The target is a DUF465 domain-containing protein from Acidobacteriota, and the binder is a nanobody of 124 residues, numbered sequentially along the chain.

Target: MKSAYERALEKLESSGIAAPQQDALDEDQRRRIEDERSRHQAKVAELEILHRKNLSADPAKRHQEEENYRAEKRRLSDRLESKIERIRRGD

Starting nanobody: QVQLQESGGGLVQAGGSLRLSCAASGRTSSIYVMGWFRQAPGKEREFVATVNWKSGSTVYADFVKGRFTLSRDNAKNMVYLQMNSLKPEDTAVYYCGASRFRLLLFDEDDVDYWGQGTQVTVSS

The two are predicted to dock like this:
């Protein structure tokens, strides 16, 4: 099955032309950012599945799982922000 | 700090088998996921397989599913990659990786600890 990233890449290739530049970003930077957002979405989707599988009727275990989930979501978000910042700098 | 040490690489004929091992030491209680990546000459490192340390759930890359089997021994802090029906295309340096992250949809950016790698060479 093709990922959202792979489907997005195919659409860009099939169009054959660069989108107009937005102020601070070129087409390559926008494509790389879209790729990172797509990978992020896939990781969040897996995290959601793991979260649901680990929910417990026990309030203490449920609370611990919710804390773990929030920490992992924040780590994913922070990593995405860092990757986007590097791309915008031209790294 | 966690240290990872791979072993079991070598030269094998096409169709043959190898078993890779990865020993984890140090503060291993914080690891949730362990797995294998590989890098052929001139190519980017690519995902091979991961296992969730706690649940035992595994994920395999499409190209190796059915030929490779990942297993674990939590008492020894070991993971094993049994590689069967090897092809010349499997020639690469194989790296063990570990993460504090619970995700099985796992790329090299999510790896917290890497081993040094072990060479696998498959001759035709």

Everything below is computed, not measured: the complexes are predicted structures, and each variant is judged on how its modelled interface compares with that of the parent sequence, the best design so far. Whether any of these nanobodies really binds is unknown.

The site lies on the target's helices. It is heavily charged, with acidic E36, E46, E65 and E72 set among basic K43, R75, R79, K83 and R86. Between them is a small greasy patch that includes A42, L47 and L76. In the starting model the nanobody meets this surface with CDR3. F101 rests against target E72, R75 and L76, and L103 reaches K43, E46, L47 and L76. R102 forms salt bridges with E65 and E72, and its backbone hydrogen-bonds to E72. L104 and L105 both hydrogen-bond to E46 through their backbones. Further along the loop, D107 and D110 pair with K43, D109 with K83, and D112 with R75.

The first variant is F101L + L103I, which trades an aromatic side chain for an aliphatic one and reshapes a second aliphatic residue. It is a better predicted binder than the parent sequence, so both changes are carried forward. L101 still touches target E72 and R75, and I103 keeps K43, E46 and L47, though both lose L76. Elsewhere D107 gains a salt bridge with R39, and the backbone of D110 gains a hydrogen bond to R75. These added polar contacts may outweigh the lost greasy ones, but the two changes cannot be credited separately.

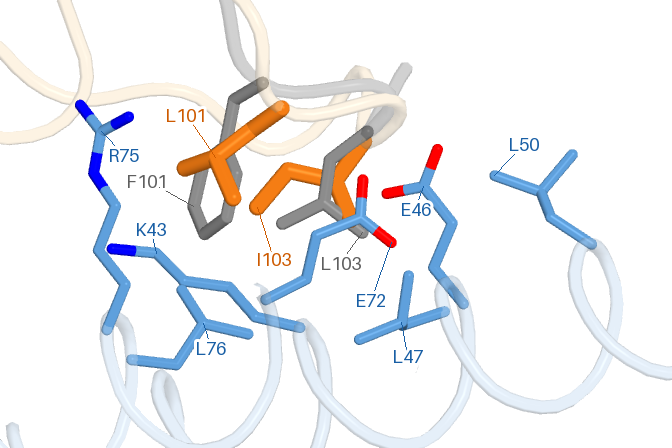
F101L + L103I, with the old side chains in gray, the new ones in orange and target residues including K43, E46, L47, E72, R75 and L76 in blue. Only one of the repeated predictions is pictured each time, with dashes for its possible hydrogen bonds; some don't hold up in repeat predictions, and the text doesn't count them.

Next comes L105A, a single change that trims a leucine to a methyl group. The modelled interface is about the same, and the parent sequence stays as it is. L105 touches target A42 with its side chain and E46 through a backbone hydrogen bond. A105 keeps the backbone bond and gives up A42, while D107 loses its salt bridge with R39. The leucine side chain probably contributes little here, since removing most of it costs almost nothing in the prediction.

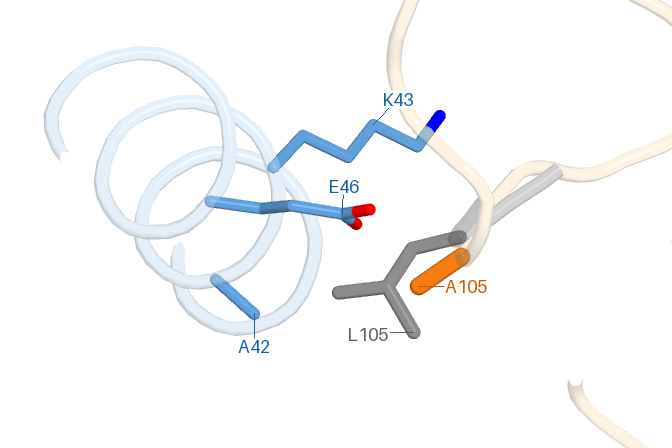
L105A beside target residues A42, K43 and E46.

D107S + D112L removes two acidic residues from the loop at once. The result is a large predicted loss, and neither change is kept. In the parent sequence D107 forms salt bridges with target R39, K43 and K83, and D112 forms one with R75. The variant's own model is too uncertain to give contacts that can be trusted. Neither serine nor leucine carries a charge, so neither can replace those salt bridges, which is a likely reason for the drop.

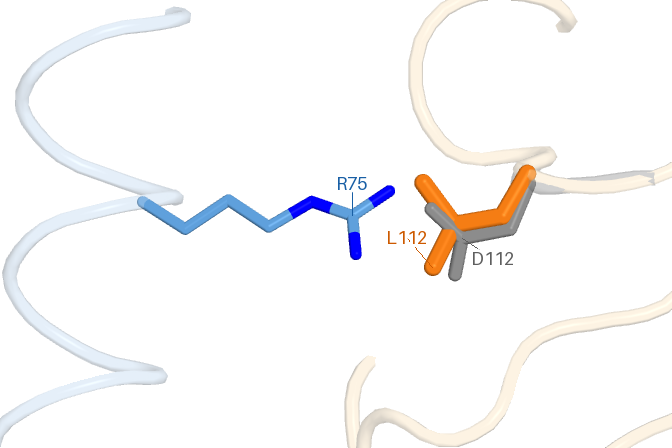
D112L, laid onto the parent pose, beside target residue R75.

L105T + D107K puts a small polar residue at 105 and reverses the charge at 107. This variant is a poorer predicted binder, and the parent sequence stands. L105 had its contact with A42 and its backbone bond to E46, and D107 its three basic partners, R39, K43 and K83. No reliable placement emerges for the new residues. A lysine facing that basic group would be expected to repel it, though the pair of changes leaves the share of each unknown.

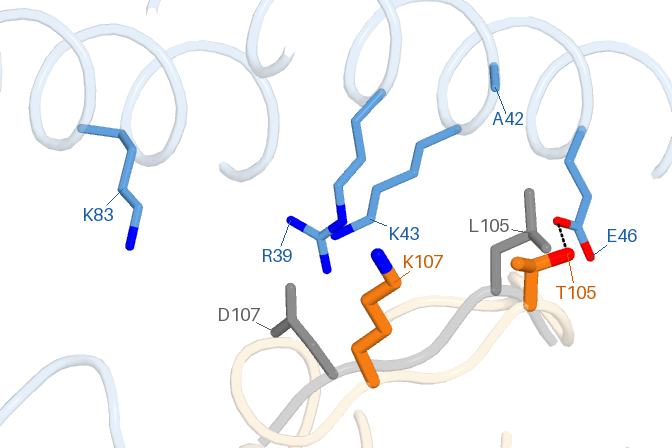
L105T + D107K beside target residues R39, A42, K43, E46 and K83.

L105N + F106V revisits position 105, now with a polar amide, and shortens the neighbouring phenylalanine. It brings a large predicted gain, and both changes join the parent sequence. The contacts say little about why. N105 keeps the backbone hydrogen bond to target E46 and loses A42, V106 has no steady target contact, just as F106 had none, and D107 again loses R39. Asparagine may suit this charged surface better than leucine, but the benefit could equally come from F106V or from the two together.

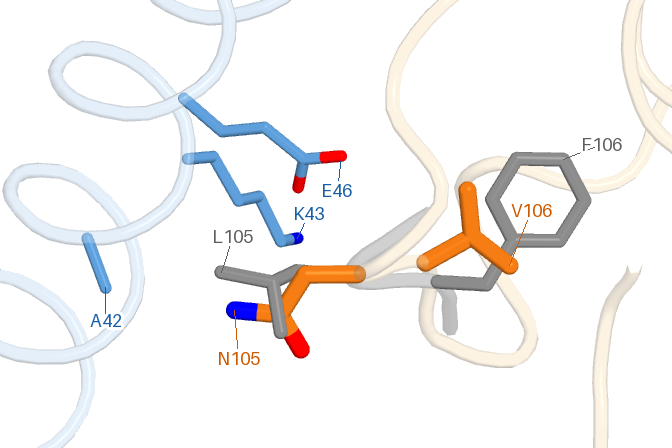
L105N + F106V beside target residues A42, K43 and E46.

R100Y + I103H brings in two ring-bearing side chains, one in place of an arginine and one in place of an isoleucine. The modelled interface deteriorates badly, and the parent sequence is unchanged. R100 sits near target R75, which has the same charge, so it looks like an easy residue to replace. I103 lies against K43, E46 and L47. The variant's model is not settled enough to show where Y100 and H103 go. Histidine is more polar than isoleucine and probably fits less well beside L47, but the role of R100Y remains open.

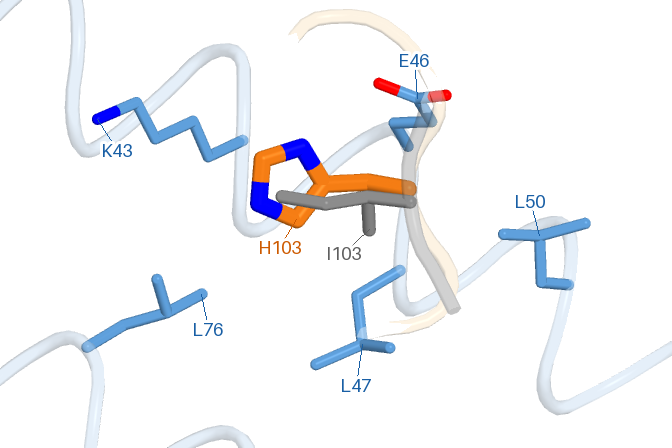
I103H beside target residues K43, E46, L47, L50 and L76.

D107L + D110A takes away two more acids. It is a far poorer predicted binder, and neither change is carried forward. D107 holds salt bridges with target K43 and K83, while D110 pairs with K43 and hydrogen-bonds to R75 through its backbone. The new contacts cannot be read with confidence. With both side chains now uncharged, K43 probably loses its acidic partners, which would fit the size of the fall.

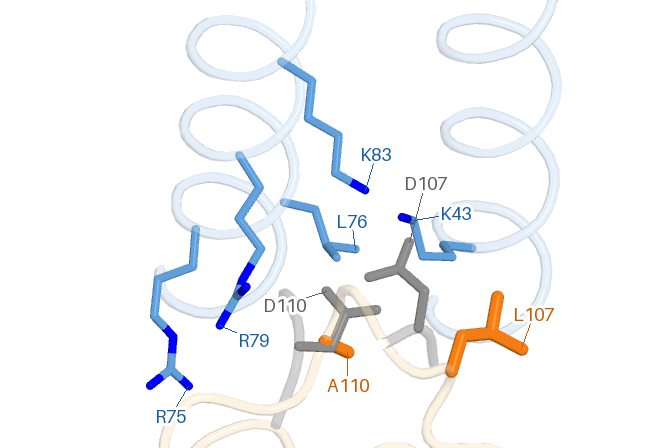
D107L + D110A beside target residues K43, R75, L76, R79 and K83.

R100S + D107I removes one positive and one negative charge. This gives another large predicted loss, and the parent sequence is kept. Taking R100 away from target R75 should ease a repulsion, while replacing D107 gives up its salt bridges with K43 and K83. The variant's placement is again unreliable. Isoleucine cannot form those salt bridges, and that may outweigh any relief at R75.

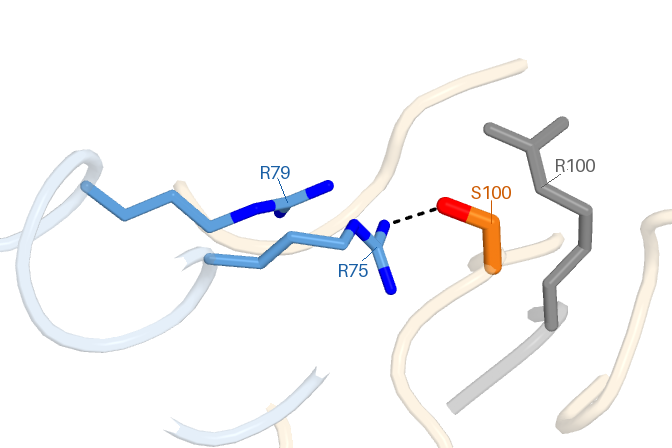
R100S beside target residues R75 and R79.

R100D tests position 100 alone, turning its positive charge into a negative one. The variant is a poorer predicted binder, so R100 stays. On paper the change looks attractive: the clash of like charges with target R75 becomes a salt bridge, and D112 gains one with R79. In exchange, D109 loses its contact with R79, and the backbone of D110 loses its hydrogen bond to R75. The contacts do not clearly explain the result, though the fourth acid added near D109, D110 and D112 may disturb how those residues share the target's arginines.

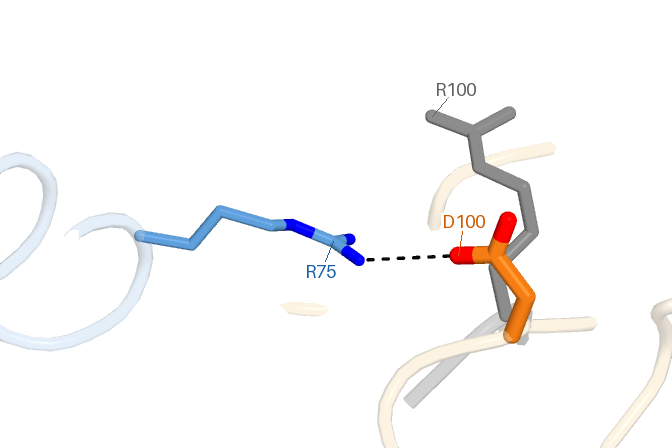
R100D beside target residue R75.

L104F + D107N enlarges one hydrophobic side chain and swaps an acid for its neutral amide. The prediction falls sharply, and both changes are dropped. F104 keeps the backbone hydrogen bond to target E46 that L104 makes. N107 holds on to K43 by a hydrogen bond but has no salt bridge with K43 or K83, while D110 picks up an extra contact with K43. The lost charge at 107 is a plausible cause, although the bulk of F104 may matter too.

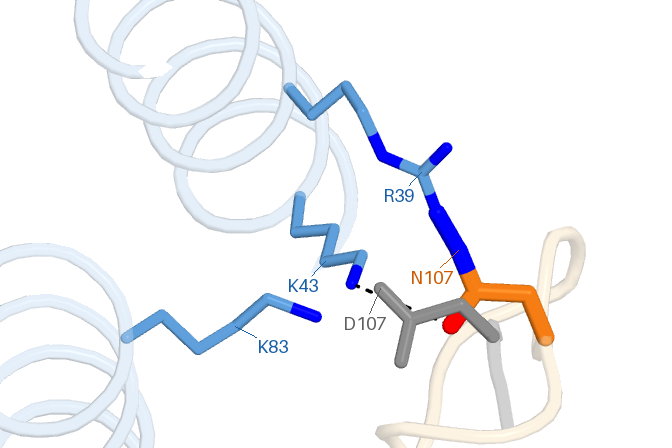
D107N beside target residues R39, K43 and K83.

Y32N moves to CDR1, replacing an aromatic residue with a small polar one. The modelled interface improves, and this single change enters the parent sequence. Neither Y32 nor N32 has a steady contact with the target, and no other contact is seen to change. The effect is therefore unexplained by the interface, and any account of it would be a guess.

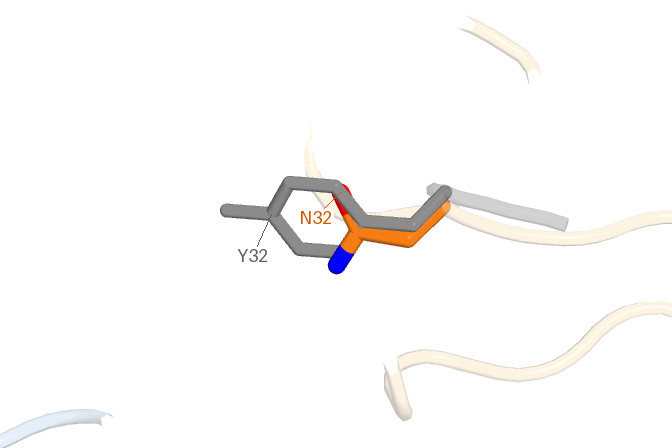
Y32N in CDR1, with no target residue close enough to be drawn.

L101I + R102E reshapes one aliphatic residue and reverses the charge of its neighbour. It is a far poorer predicted binder, and the parent sequence holds. I101 shifts from target E72 and R75 to L76. E102 keeps the backbone hydrogen bond to E72 but loses the salt bridges with E65 and E72, and D110 loses its backbone bond to R75. A glutamate set against E72 is expected to repel it, which probably accounts for much of the loss, though L101I may add to it.

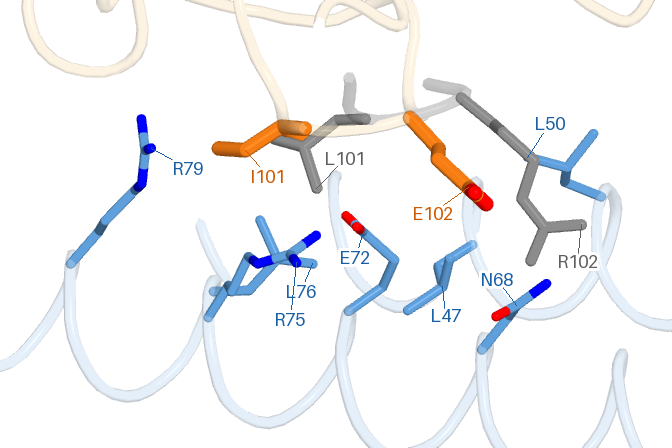
L101I + R102E beside target residues including E72, R75, L76 and R79.

I103T + D109L makes a greasy position polar and an acidic position greasy. The predicted loss is large, and neither change survives. T103 still touches target E46 and L47 but no longer K43 or L76. L109 stays against K83 and gains a backbone hydrogen bond to R79, yet the salt bridge that D109 makes with R86 is gone, as is D110's backbone bond to R75. Each swap seems to put the wrong polarity in its place, and their effects cannot be separated.

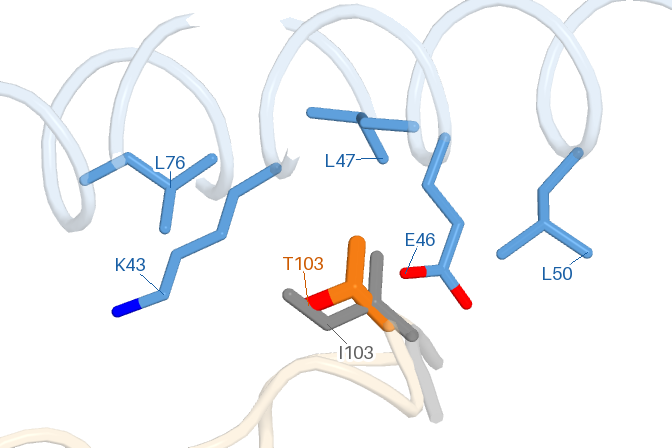
I103T beside target residues K43, E46, L47, L50 and L76.

R102K + D107N is a milder pair, keeping the charge at 102 and the approximate size at 107. Even so, the modelled interface deteriorates greatly, and the parent sequence remains. K102 still lies against target E72 and keeps its backbone bond there, but the salt bridges with E65 and E72 disappear. N107 hydrogen-bonds to K43 without the salt bridges to K43 and K83. Further off, L101 moves from E72 to R79, D110's backbone bond moves from R75 to R79, and D112 loses its salt bridge with R75. So many contacts shift that the likeliest reading is a loss of charge pairing across the loop, with neither change singled out.

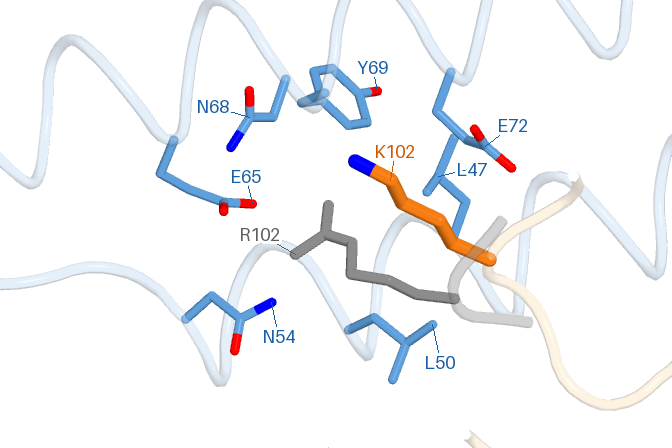
R102K beside target residues including E65, N68, Y69 and E72.

S99D + L101Y adds an acid at the start of the loop and an aromatic ring two residues on. The variant is a far poorer predicted binder, and both changes are discarded. S99 only grazes target R75, whereas L101 rests against E72 and R75. The new side chains have no dependable placement. An acid near R75 might have been expected to help, so the bulkier tyrosine may be at fault, but that is not isolated.

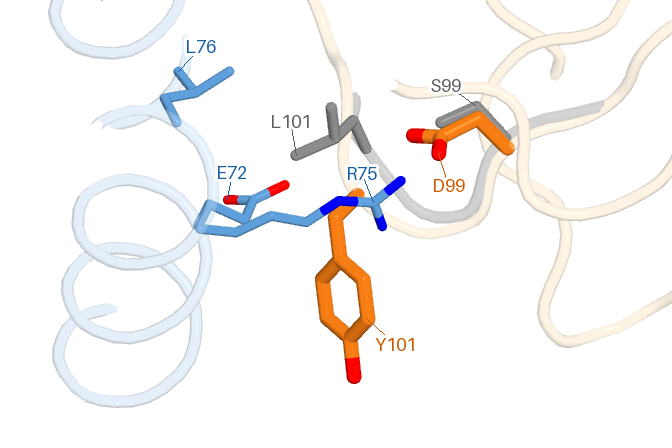
S99D + L101Y, laid onto the parent pose, beside target residues E72, R75 and L76.

L104K + D112F puts a positive charge at 104 and an aromatic ring at 112. The prediction drops steeply, and the parent sequence is retained. L104 contributes a backbone hydrogen bond to target E46, and D112 a salt bridge with R75. The variant's contacts cannot be trusted. Phenylalanine has no charge to offer R75, a probable part of the loss, while the effect of L104K stays unclear.

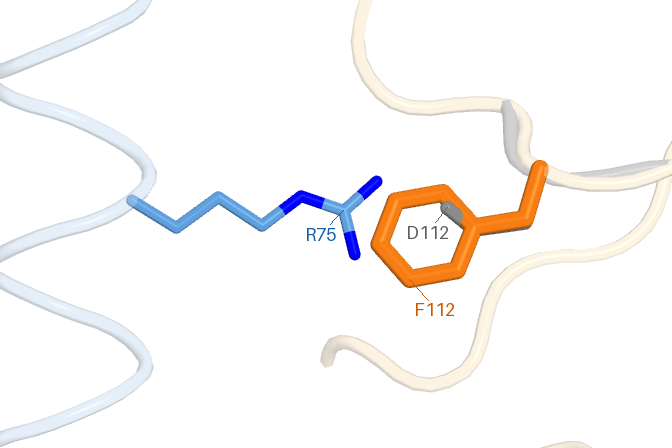
D112F, laid onto the parent pose, beside target residue R75.

R100L + R102M replaces two arginines with uncharged, greasy side chains. This is a large predicted loss, and neither change is adopted. L100 makes only a slight contact with target E72. M102 still lies against E72 but loses its backbone bond there and both salt bridges, with E65 and E72. N105 gains a hydrogen bond to E46, and D110's backbone bond moves from R75 to R79. Methionine cannot pair with the two glutamates, which probably matters more than the contacts gained.

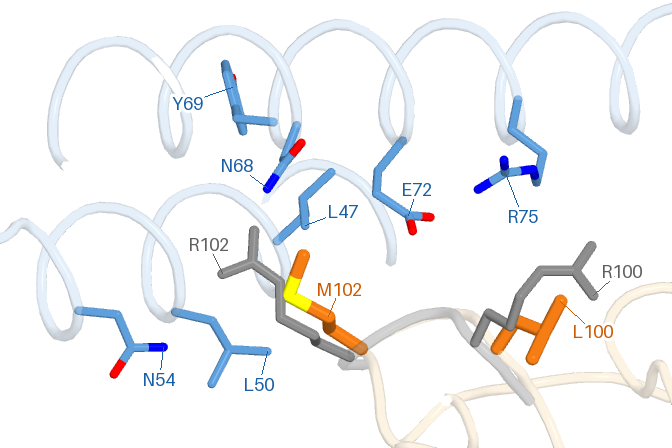
R100L + R102M beside target residues including L47, Y69, E72 and R75.

The best design overall is therefore the parent sequence as it now stands, carrying Y32N, F101L, L103I, L105N and F106V. Its modelled interface is far better than the starting one, with moderate confidence in the predicted pose.

Final nanobody: QVQLQESGGGLVQAGGSLRLSCAASGRTSSINVMGWFRQAPGKEREFVATVNWKSGSTVYADFVKGRFTLSRDNAKNMVYLQMNSLKPEDTAVYYCGASRLRILNVDEDDVDYWGQGTQVTVSS

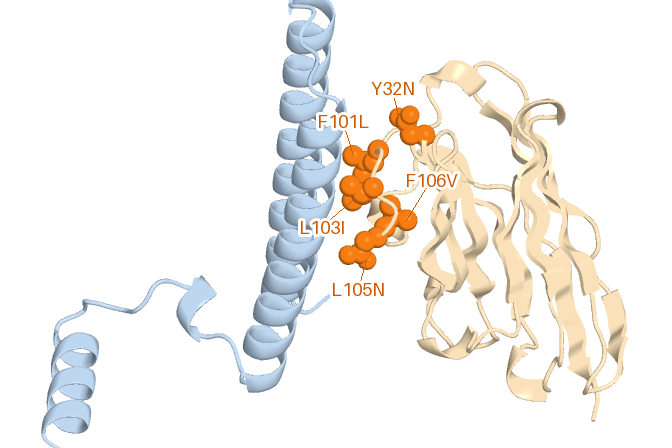
The whole final complex, with the target in pale blue, the binder in pale orange and the side chains that differ from the start as orange spheres.

Taken together, the predictions favor a binder that matches this target's charges closely. Position 102 wants arginine, facing E65 and E72: glutamate, lysine and methionine all fall well short there, each alongside another change. Position 107 wants aspartate for K43 and K83, since every replacement tried, even asparagine, comes with a loss, again always in a pair. Aspartates at 109, 110 and 112 also look worth keeping for R86, K43 and R75, on thinner evidence.

Between these charges, positions 101 and 103 favor modest aliphatic side chains, leucine and isoleucine, over the polar or aromatic ones tried. Position 104 is best left as leucine for now. Position 105 tolerates alanine and does well as asparagine when F106V is present. At 100, arginine is favored despite its nearness to R75, a warning that a new salt bridge does not guarantee a better prediction. Y32N helps without touching the target, so positions outside the contact area deserve testing too. What to avoid is clearest at the charged positions: reversing or neutralizing a side chain that already has an oppositely charged partner on the target.